User: The target is a CopC domain-containing protein.

Target sequence: MFKTILTLLFIFYANISFSHSQLTDILPKNNIVYTKKPPKIELTFRSKVKLIKIDLNRKSGETKNIKLNLNSYKERTKKFTLPMPNITSGKYEIFWRALSPDGHIIKGKSVFEVK

Starting antibody Fv, with heavy (HC) and light (LC) chains each numbered sequentially: VH: EVQLVESGGGLVQPGGSLRLSCAASGFDSNVLSDNWVRQAPGKGLEWVGEIRKRGKSITTHYAESVKGRFTISRDDSKNSLYLQMNSLKTEDTAVYYCARISLLEWDYGQLHDVFDPWGQGTTVTVSS VL: DIVMTQTPLSLSVTPGQPASISCKSSQSLDESYAYEDINWVLQKPGQSPQRLIYEASNRFSGVPDRFSGSGSGTDFTLKISRVEAEDVGVYYCMQIESLPTFGQGTKLEIK

Predicted starting complex, target first:
């Protein structure tokens, strides 16, 4: 009688900008595989920034770029919460750009997968 | 709507100095940086340098070909950008443009980096 | 520095025919978060550069829809679906993520 042991591997990769105003948290979590579509995209920064660009790109199969709506974020703030678009199973990347308090552009990416 | 106008070009000998000016007609709060770009006769565009000013923070960056010889400055009260050119070489002969990298708003409330506007150019000739 | 390489450097096109200009970056722009921060400008004869395309594929307001941009990674393309006489000039691609760099330019002529 043979039993297969299920091993859960959690791999955390942090690709964090070295800027003083850098990203302190992001949802969906970087390098995580989800069994259900995450409900939101959320960025948290150490200081108030102006988020100027955020896109969701499909990396598996056909390339698809989805520009996320920032109309509700005209002011600088530390936290940005956006609804997840209607997406299918696949690998995704989030690209973002922000103006730091000192006027430099900071940027980053995060990857996740939906099964 | 904002126009940039360069002035101060002319003929100068190698080793000489020249100061270019760029006056802006109007105010634009979406400017990231003020830039100098040059174009030698029959050649392409070459970025020369930038000045970035936000509050008290002032940074400058230069192309290697001009570093140590050229200095970019800005006078906010005159809405003017300057290029001080020292130790000029014949290779510095070009049309000099001032240009801005600005944020352009469009759909989804996103802002995009654009190289706009551009001035009309002023000619610098470095020759014996 | 990121080197931008344009091909062809010269292009002669019969009016009404398509044109295509290639721009290659020396580094993948996806990895540097400069993804799609490619701009295209046109310098008409005797004029300063004017803006055509930003973020690789977006037309600036007032640019005719016969102009289109595409590409990702290291490979970017500007296409003109039907060339008109007013399209003559030198086309430059550039990246503005770090220190700006320009392609060599592509001279478009009508034959």
């Amino acid at each position: 009688m043979f039993k297969t042991i299920l091993t859960l591997l959690f791999i955390f990769y942090a690709n964090i900008s070295f800027s003083h105003s850098q990203l302190t948290d992001i949802l969906p979590k970087n390098n995580i595989v989800y069994t259900k579509k995450p409900p939101k995209i959320e960025l948290t920064f150490r200081s108030k920034v102006k988020l100027i660009k955020i896109d969701l790109n499909r990396k598996s199969g056909e390339t698809k770029n989805i520009k996320l709506n920032l109309n509700s974020y005209k002011e600088r703030t530390k936290k940005f919460t956006l609804p997840m678009p209607n997406i299918t199973s696949g690998k995704y990347e989030i690209f973002w750009r922000a103006l730091s308090p000192d006027g430099h552009i900071i940027k980053g990416k995060s990857v996740f997968e939906v099964k | 709507e904002v126009q940039l106008v360069e002035s101060g070009g002319g003929l100068v000998q190698p080793g000489g100095s020249l100061r270019l000016s760029c006056a802006a007609s109007g105010f634009d709060s979406n400017v990231l940086s003020d830039n100098w770009v040059r174009q030698a006769p029959g050649k392409g565009l070459e970025w020369v340098g930038e000045i970035r000013k936000r509050g008290k923070s002032i940074t400058t960056h230069y192309a290697e070909s001009v570093k140590g010889r050229f200095t970019i400055s800005r006078d906010d009260s005159k809405n003017s950008l300057y290029l001080q050119m020292n130790s000029l070489k014949t290779e510095d002969t070009a049309v000099y443009y001032c240009a801005r990298i600005s944020l352009l708003e469009w759909d989804y409330g996103q802002l995009h980096d654009v190289f706009d506007p551009w001035g009309q150019g002023t000619t610098v000739t470095v020759s014996s | 520095d990121i080197v931008m390489t344009q091909t062809p450097l010269s292009l002669s096109v019969t009016p009404g025919q398509p044109a295509s200009i290639s721009c290659k970056s020396s580094q993948s722009l996806d990895e540097s978060y400069a993804y799609e921060d490619i701009n295209w400008v046109l310098q008409k004869p005797g004029q300063s550069p004017q803006r055509l395309i930003y973020e690789a594929s977006n037309r600036f307001s007032g640019v005719p829809d016969r102009f289109s941009g595409s590409g990702s990674g290291t490979d970017f393309t500007l296409k003109i679906s039907r060339v008109e006489a007013e399209d003559v000039g030198v086309y430059y691609c550039m990246q503005i993520e770090s220190l700006p760099t320009f392609g060599q330019g592509t001279k478009l002529e009508i034959k």

Reply: All structures and binding outcomes here are computed predictions, not measurements.

User: What does HC L111Q do? The leucine rests against target I52, and their backbones hydrogen-bond.

Reply: Predicted binding is weaker, so the starting design stays. Glutamine keeps both contacts, but its polar amide probably suits the hydrophobic I52 less well. LC D37 also loses its salt bridge to target R97.

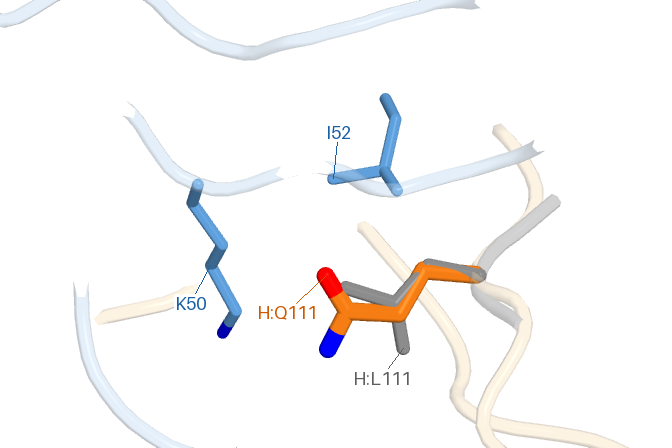
HC L111Q near target K50 and I52, with the old side chain gray, the new one orange and target residues blue. These views use one predicted model apiece and draw its polar contacts as dashes; some don't hold up in repeat predictions, and the text doesn't count them.

User: And HC D113I, replacing a salt bridge to target R97?

Reply: This candidate has stronger predicted binding and becomes the best design so far. Isoleucine lies against target R97 and I105, although HC L32 loses touch with I105. Nonpolar packing here seems worth more than the charge pair.

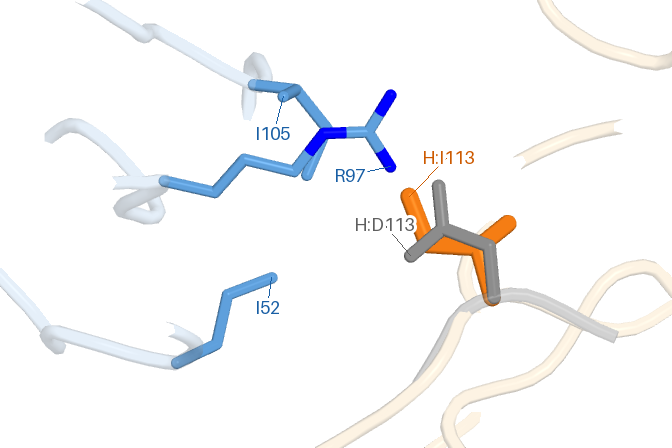
HC D113I with target I52, R97 and I105.

User: LC E36 touches target K53, F95 and R97, forming a salt bridge with K53. What about LC E36A?

Reply: Predicted binding is about the same, and the mutation is not kept. Alanine makes no lasting contact, suggesting that glutamate's interactions only just repay the cost of partly burying its charge.

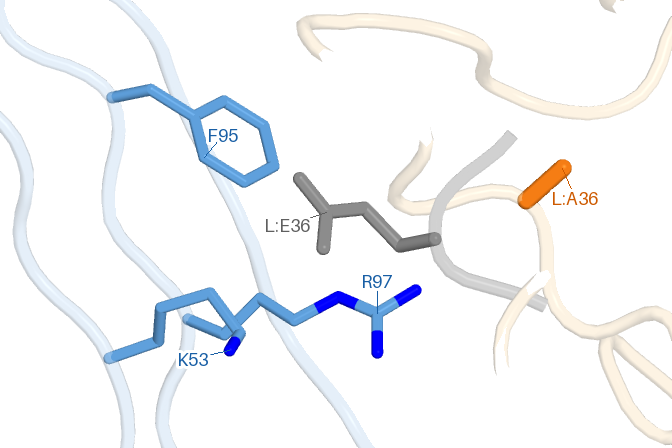
LC E36A with target K53, F95 and R97.

User: How does HC Q110D/LC D37W fare? HC Q110 touches target K53 and L70 and hydrogen-bonds to D55 and the backbones of I54 and L68. LC D37 pairs with target R97.

Reply: Predicted binding is much weaker than for the best design so far. HC D110 gains a salt bridge to target K67, but loses the hydrogen bonds and sits near the negative D55. LC W37 leans on target R97 without pairing charges. Either mutation could be responsible.

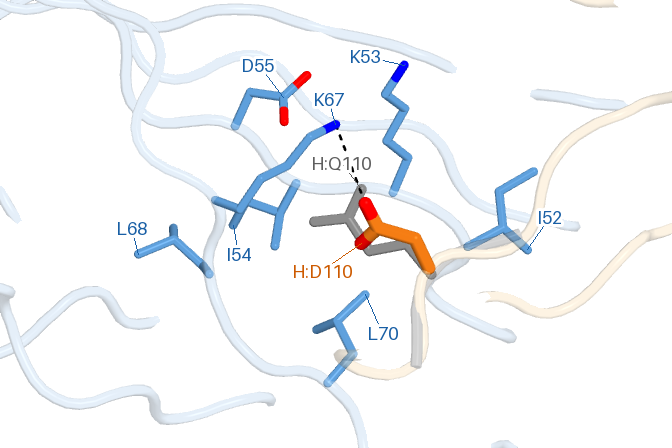
HC Q110D amid target I54, D55, K67 and L68.

User: LC Y33 hydrogen-bonds to target E93 and touches F95. What happens with LC Y33E?

Reply: Little changes in predicted binding, so tyrosine stays. Glutamate finds no stable partner, but LC Y35 now meets target F95, which may compensate.

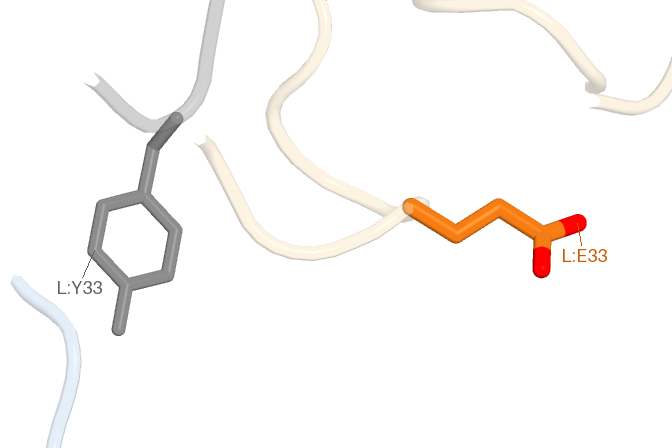
LC Y33E, with the old binder overlaid on the new pose and no target residue near enough to draw.

User: What about HC L103M/LC E36L? HC L103 only grazes target I52 and L99, while LC E36 contacts target K53, F95 and R97.

Reply: Predicted binding is stronger, making this the best design so far. Methionine settles against target I52 and L99, and LC L36 keeps all three neighbours without the salt bridge. Elsewhere, HC L32 regains target I105 and LC D30 pairs with target K109. Better hydrophobic packing is a likely reason, though neither mutation can be credited alone.

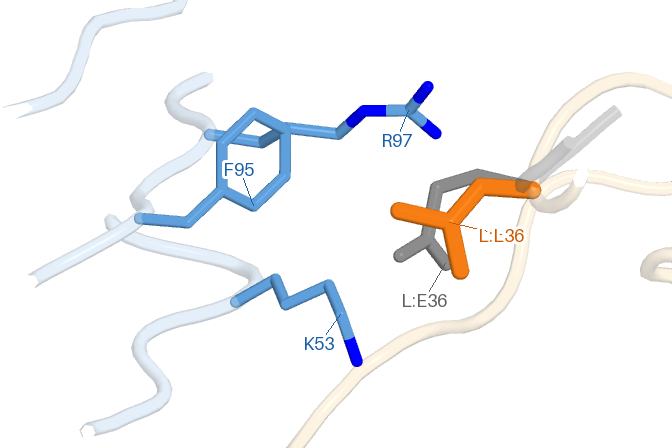
LC E36L with target K53, F95 and R97.

User: And LC L36N/E97N? The leucine has those three neighbours, and the glutamate just brushes target K107.

Reply: The pair makes predicted binding much weaker and is dropped. Neither asparagine holds a contact, the pose shifts, and LC D30 and Y33 lose interactions. Removing nonpolar cover from target F95 may matter, as may removing a negative charge near K107.

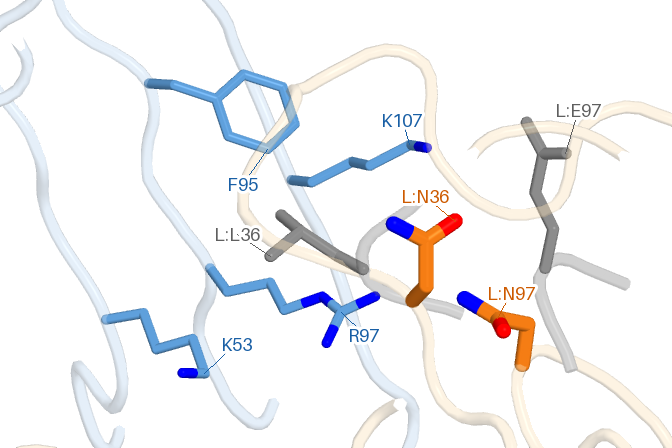
LC L36N/E97N with target K53, F95, R97 and K107.

User: HC R52 hydrogen-bonds to the backbone of target G103. What does HC R52T do?

Reply: It leaves predicted binding essentially unchanged and is not adopted. Threonine has no persistent contact, so that hydrogen bond appears dispensable.

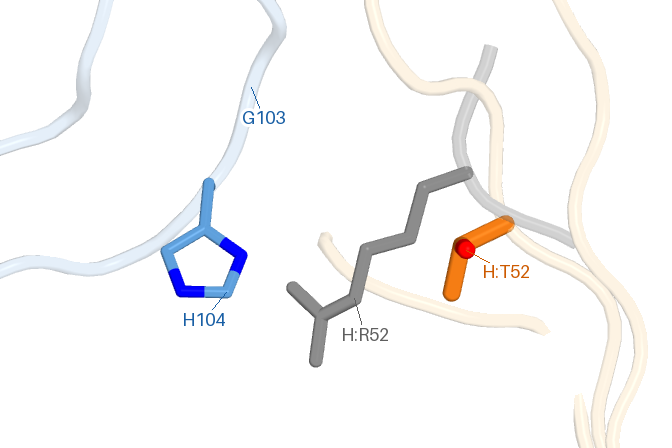
HC R52T beside target G103 and H104.

User: What about HC R54Y, where arginine lies against target D102 and G103?

Reply: Predicted binding is similar, so arginine remains. Tyrosine keeps those contacts and adds target L99 and P101, but HC E105 loses its salt bridge to target K74. The gain and loss may cancel.

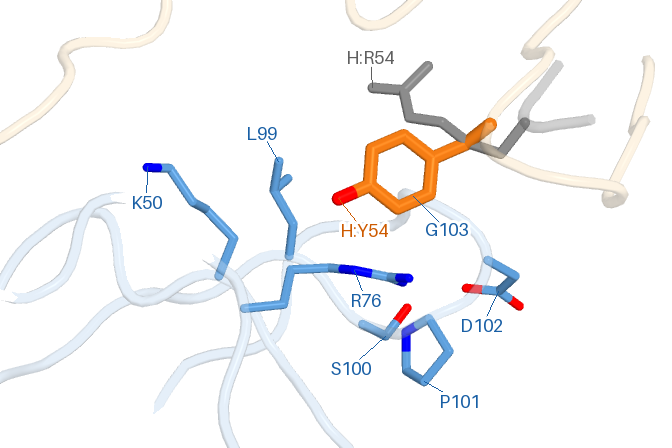
HC R54Y with target L99, P101, D102 and G103.

User: LC D30 forms a salt bridge with target K109. How does LC D30P fare?

Reply: With weaker predicted binding, this candidate is set aside. Proline offers no lasting contact, and the links from LC Y33 to target N57 and HC L32 to target I105 disappear. Besides removing the charge, proline may constrain the loop unfavorably.

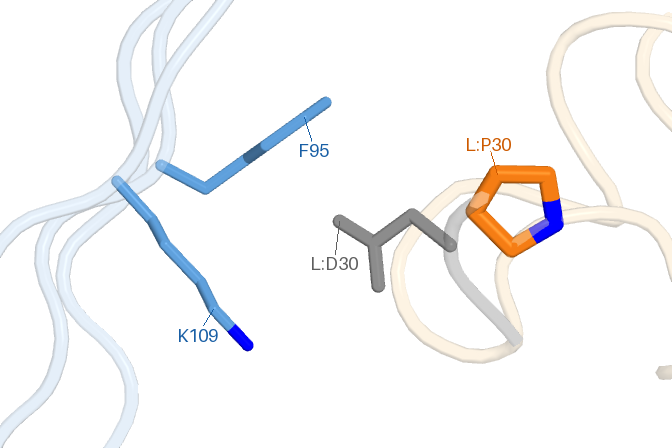
LC D30P near target F95 and K109.

User: The backbone of HC G109 hydrogen-bonds to target N71. What follows from HC G109T?

Reply: Predicted binding is much weaker, so glycine stays. Threonine touches target N69 and takes over the backbone bond to target L70 from HC Y108. HC Y108 also loses target K67, and HC Q110 loses target L70. A branched side chain probably disturbs how this loop lines up.

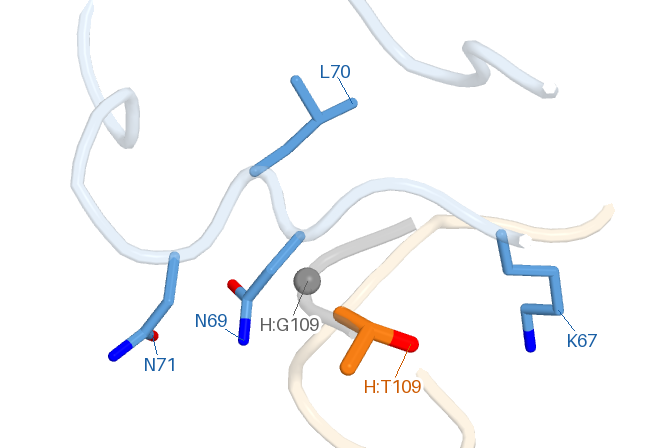
HC G109T with target K67, N69, L70 and N71.

User: And HC G109V/Q110W? It replaces that glycine and the glutamine bonded to target I54, D55 and L68.

Reply: This candidate is discarded, as predicted binding is much weaker. Its pose is too uncertain to assign contacts. Two bulkier residues may crowd the loop's fit, but their effects cannot be separated.

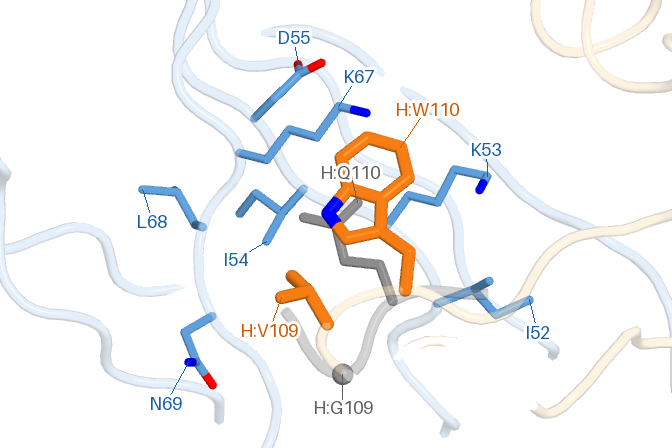
HC G109V/Q110W with target K53, I54, D55, L68 and N69.

User: What does HC Q110S do alone, given glutamine's hydrogen bonds and its contacts with target K53 and L70?

Reply: It gives much weaker predicted binding, and glutamine is retained. Serine only skims target I52 and K53. Although polar, it is probably too short to span the same hydrogen-bond partners.

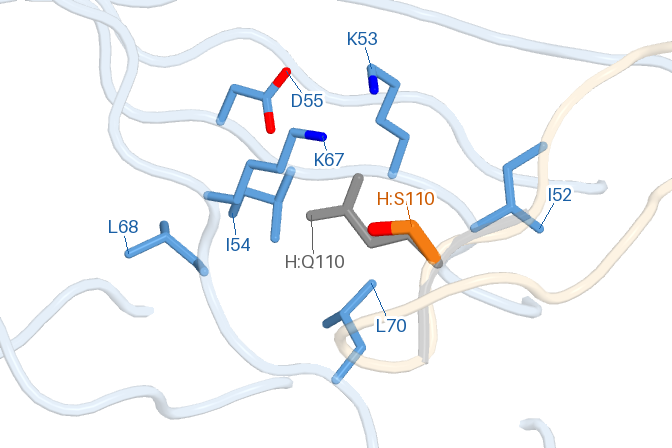
HC Q110S with target I52, K53, I54, D55 and L68.

User: HC W106 has no consistent target contact. What about HC W106D?

Reply: Predicted binding becomes stronger, and this is now the best design so far. Aspartate forms a salt bridge with target K67, while the HC D107 backbone bonds to target N71 and HC Y108 meets target N69. The gain plausibly comes from giving an unengaged position a charge that complements the nearby lysine.

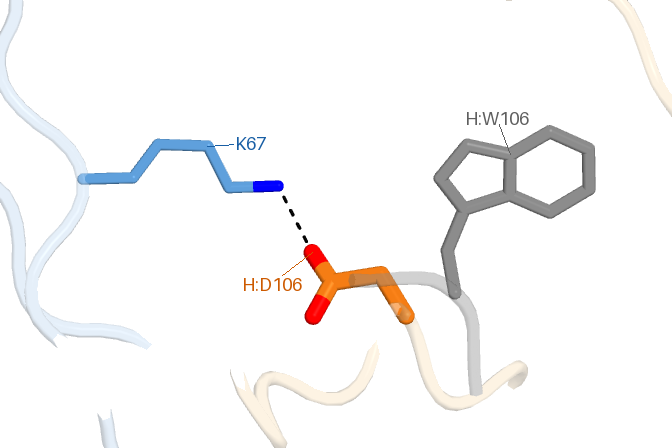
HC W106D beside target K67.

User: LC Y33 now hydrogen-bonds to target N57 and E93 and rests against E93 and F95. What does LC Y33L do?

Reply: Predicted binding is weaker, so tyrosine is kept. Leucine retains only the contact with target F95. Lost hydrogen bonds may contribute, but glutamate was tolerated here without them in an earlier design, so the contacts do not fully explain the result.

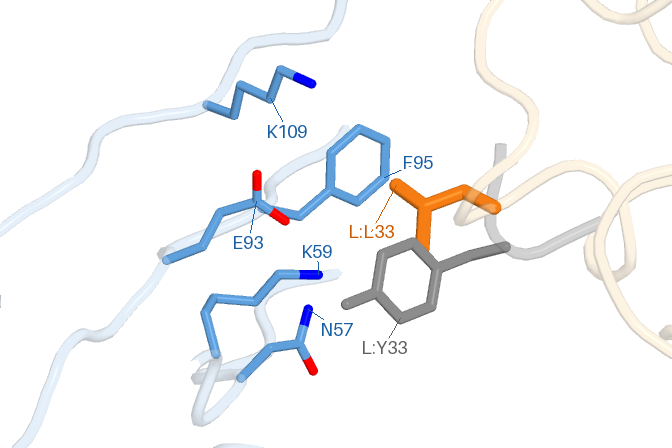
LC Y33L with target N57, E93 and F95.

User: Which design is best overall?

Reply: The one carrying HC L103M/W106D/D113I and LC E36L, with much stronger predicted binding than the start and a confidently modelled interface.

Its sequence: VH: EVQLVESGGGLVQPGGSLRLSCAASGFDSNVLSDNWVRQAPGKGLEWVGEIRKRGKSITTHYAESVKGRFTISRDDSKNSLYLQMNSLKTEDTAVYYCARISMLEDDYGQLHIVFDPWGQGTTVTVSS VL: DIVMTQTPLSLSVTPGQPASISCKSSQSLDESYAYLDINWVLQKPGQSPQRLIYEASNRFSGVPDRFSGSGSGTDFTLKISRVEAEDVGVYYCMQIESLPTFGQGTKLEIK

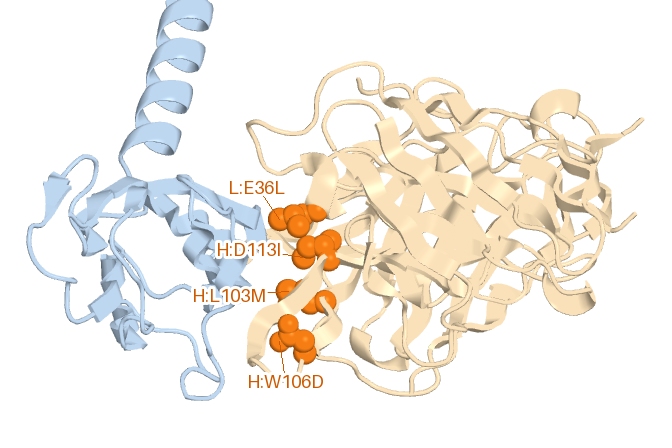
The whole final complex, with the target pale blue, the binder pale orange and side chains that differ from the start as orange spheres.

User: What does this target want from a binder?

Reply: The predictions favor an interface built around the third HC binding loop. HC Y108 and L111 pair their backbones with target L70 and I52. Between them, HC 109 favors glycine, and HC 110 favors glutamine, whose neutral amide reaches target I54, D55 and L68.

Nonpolar side chains are favored at HC 111, against target I52, and HC 113, against target I105. HC M103, on target I52 and L99, and LC L36, on target F95, are supported as a pair. Around them, acidic residues complement the target's positive charges: HC D106 with K67, HC E105 with K74, LC D37 with R97 and LC E97 with K107. Of these four, only HC D106 has its benefit isolated.

HC 52 and 54 tolerate the substitutions tried. The predictions argue against enlarging HC G109, shortening HC Q110, making HC L111 polar, placing proline at LC 30 or leucine at LC 33, and swapping LC L36 and E97 together for asparagine.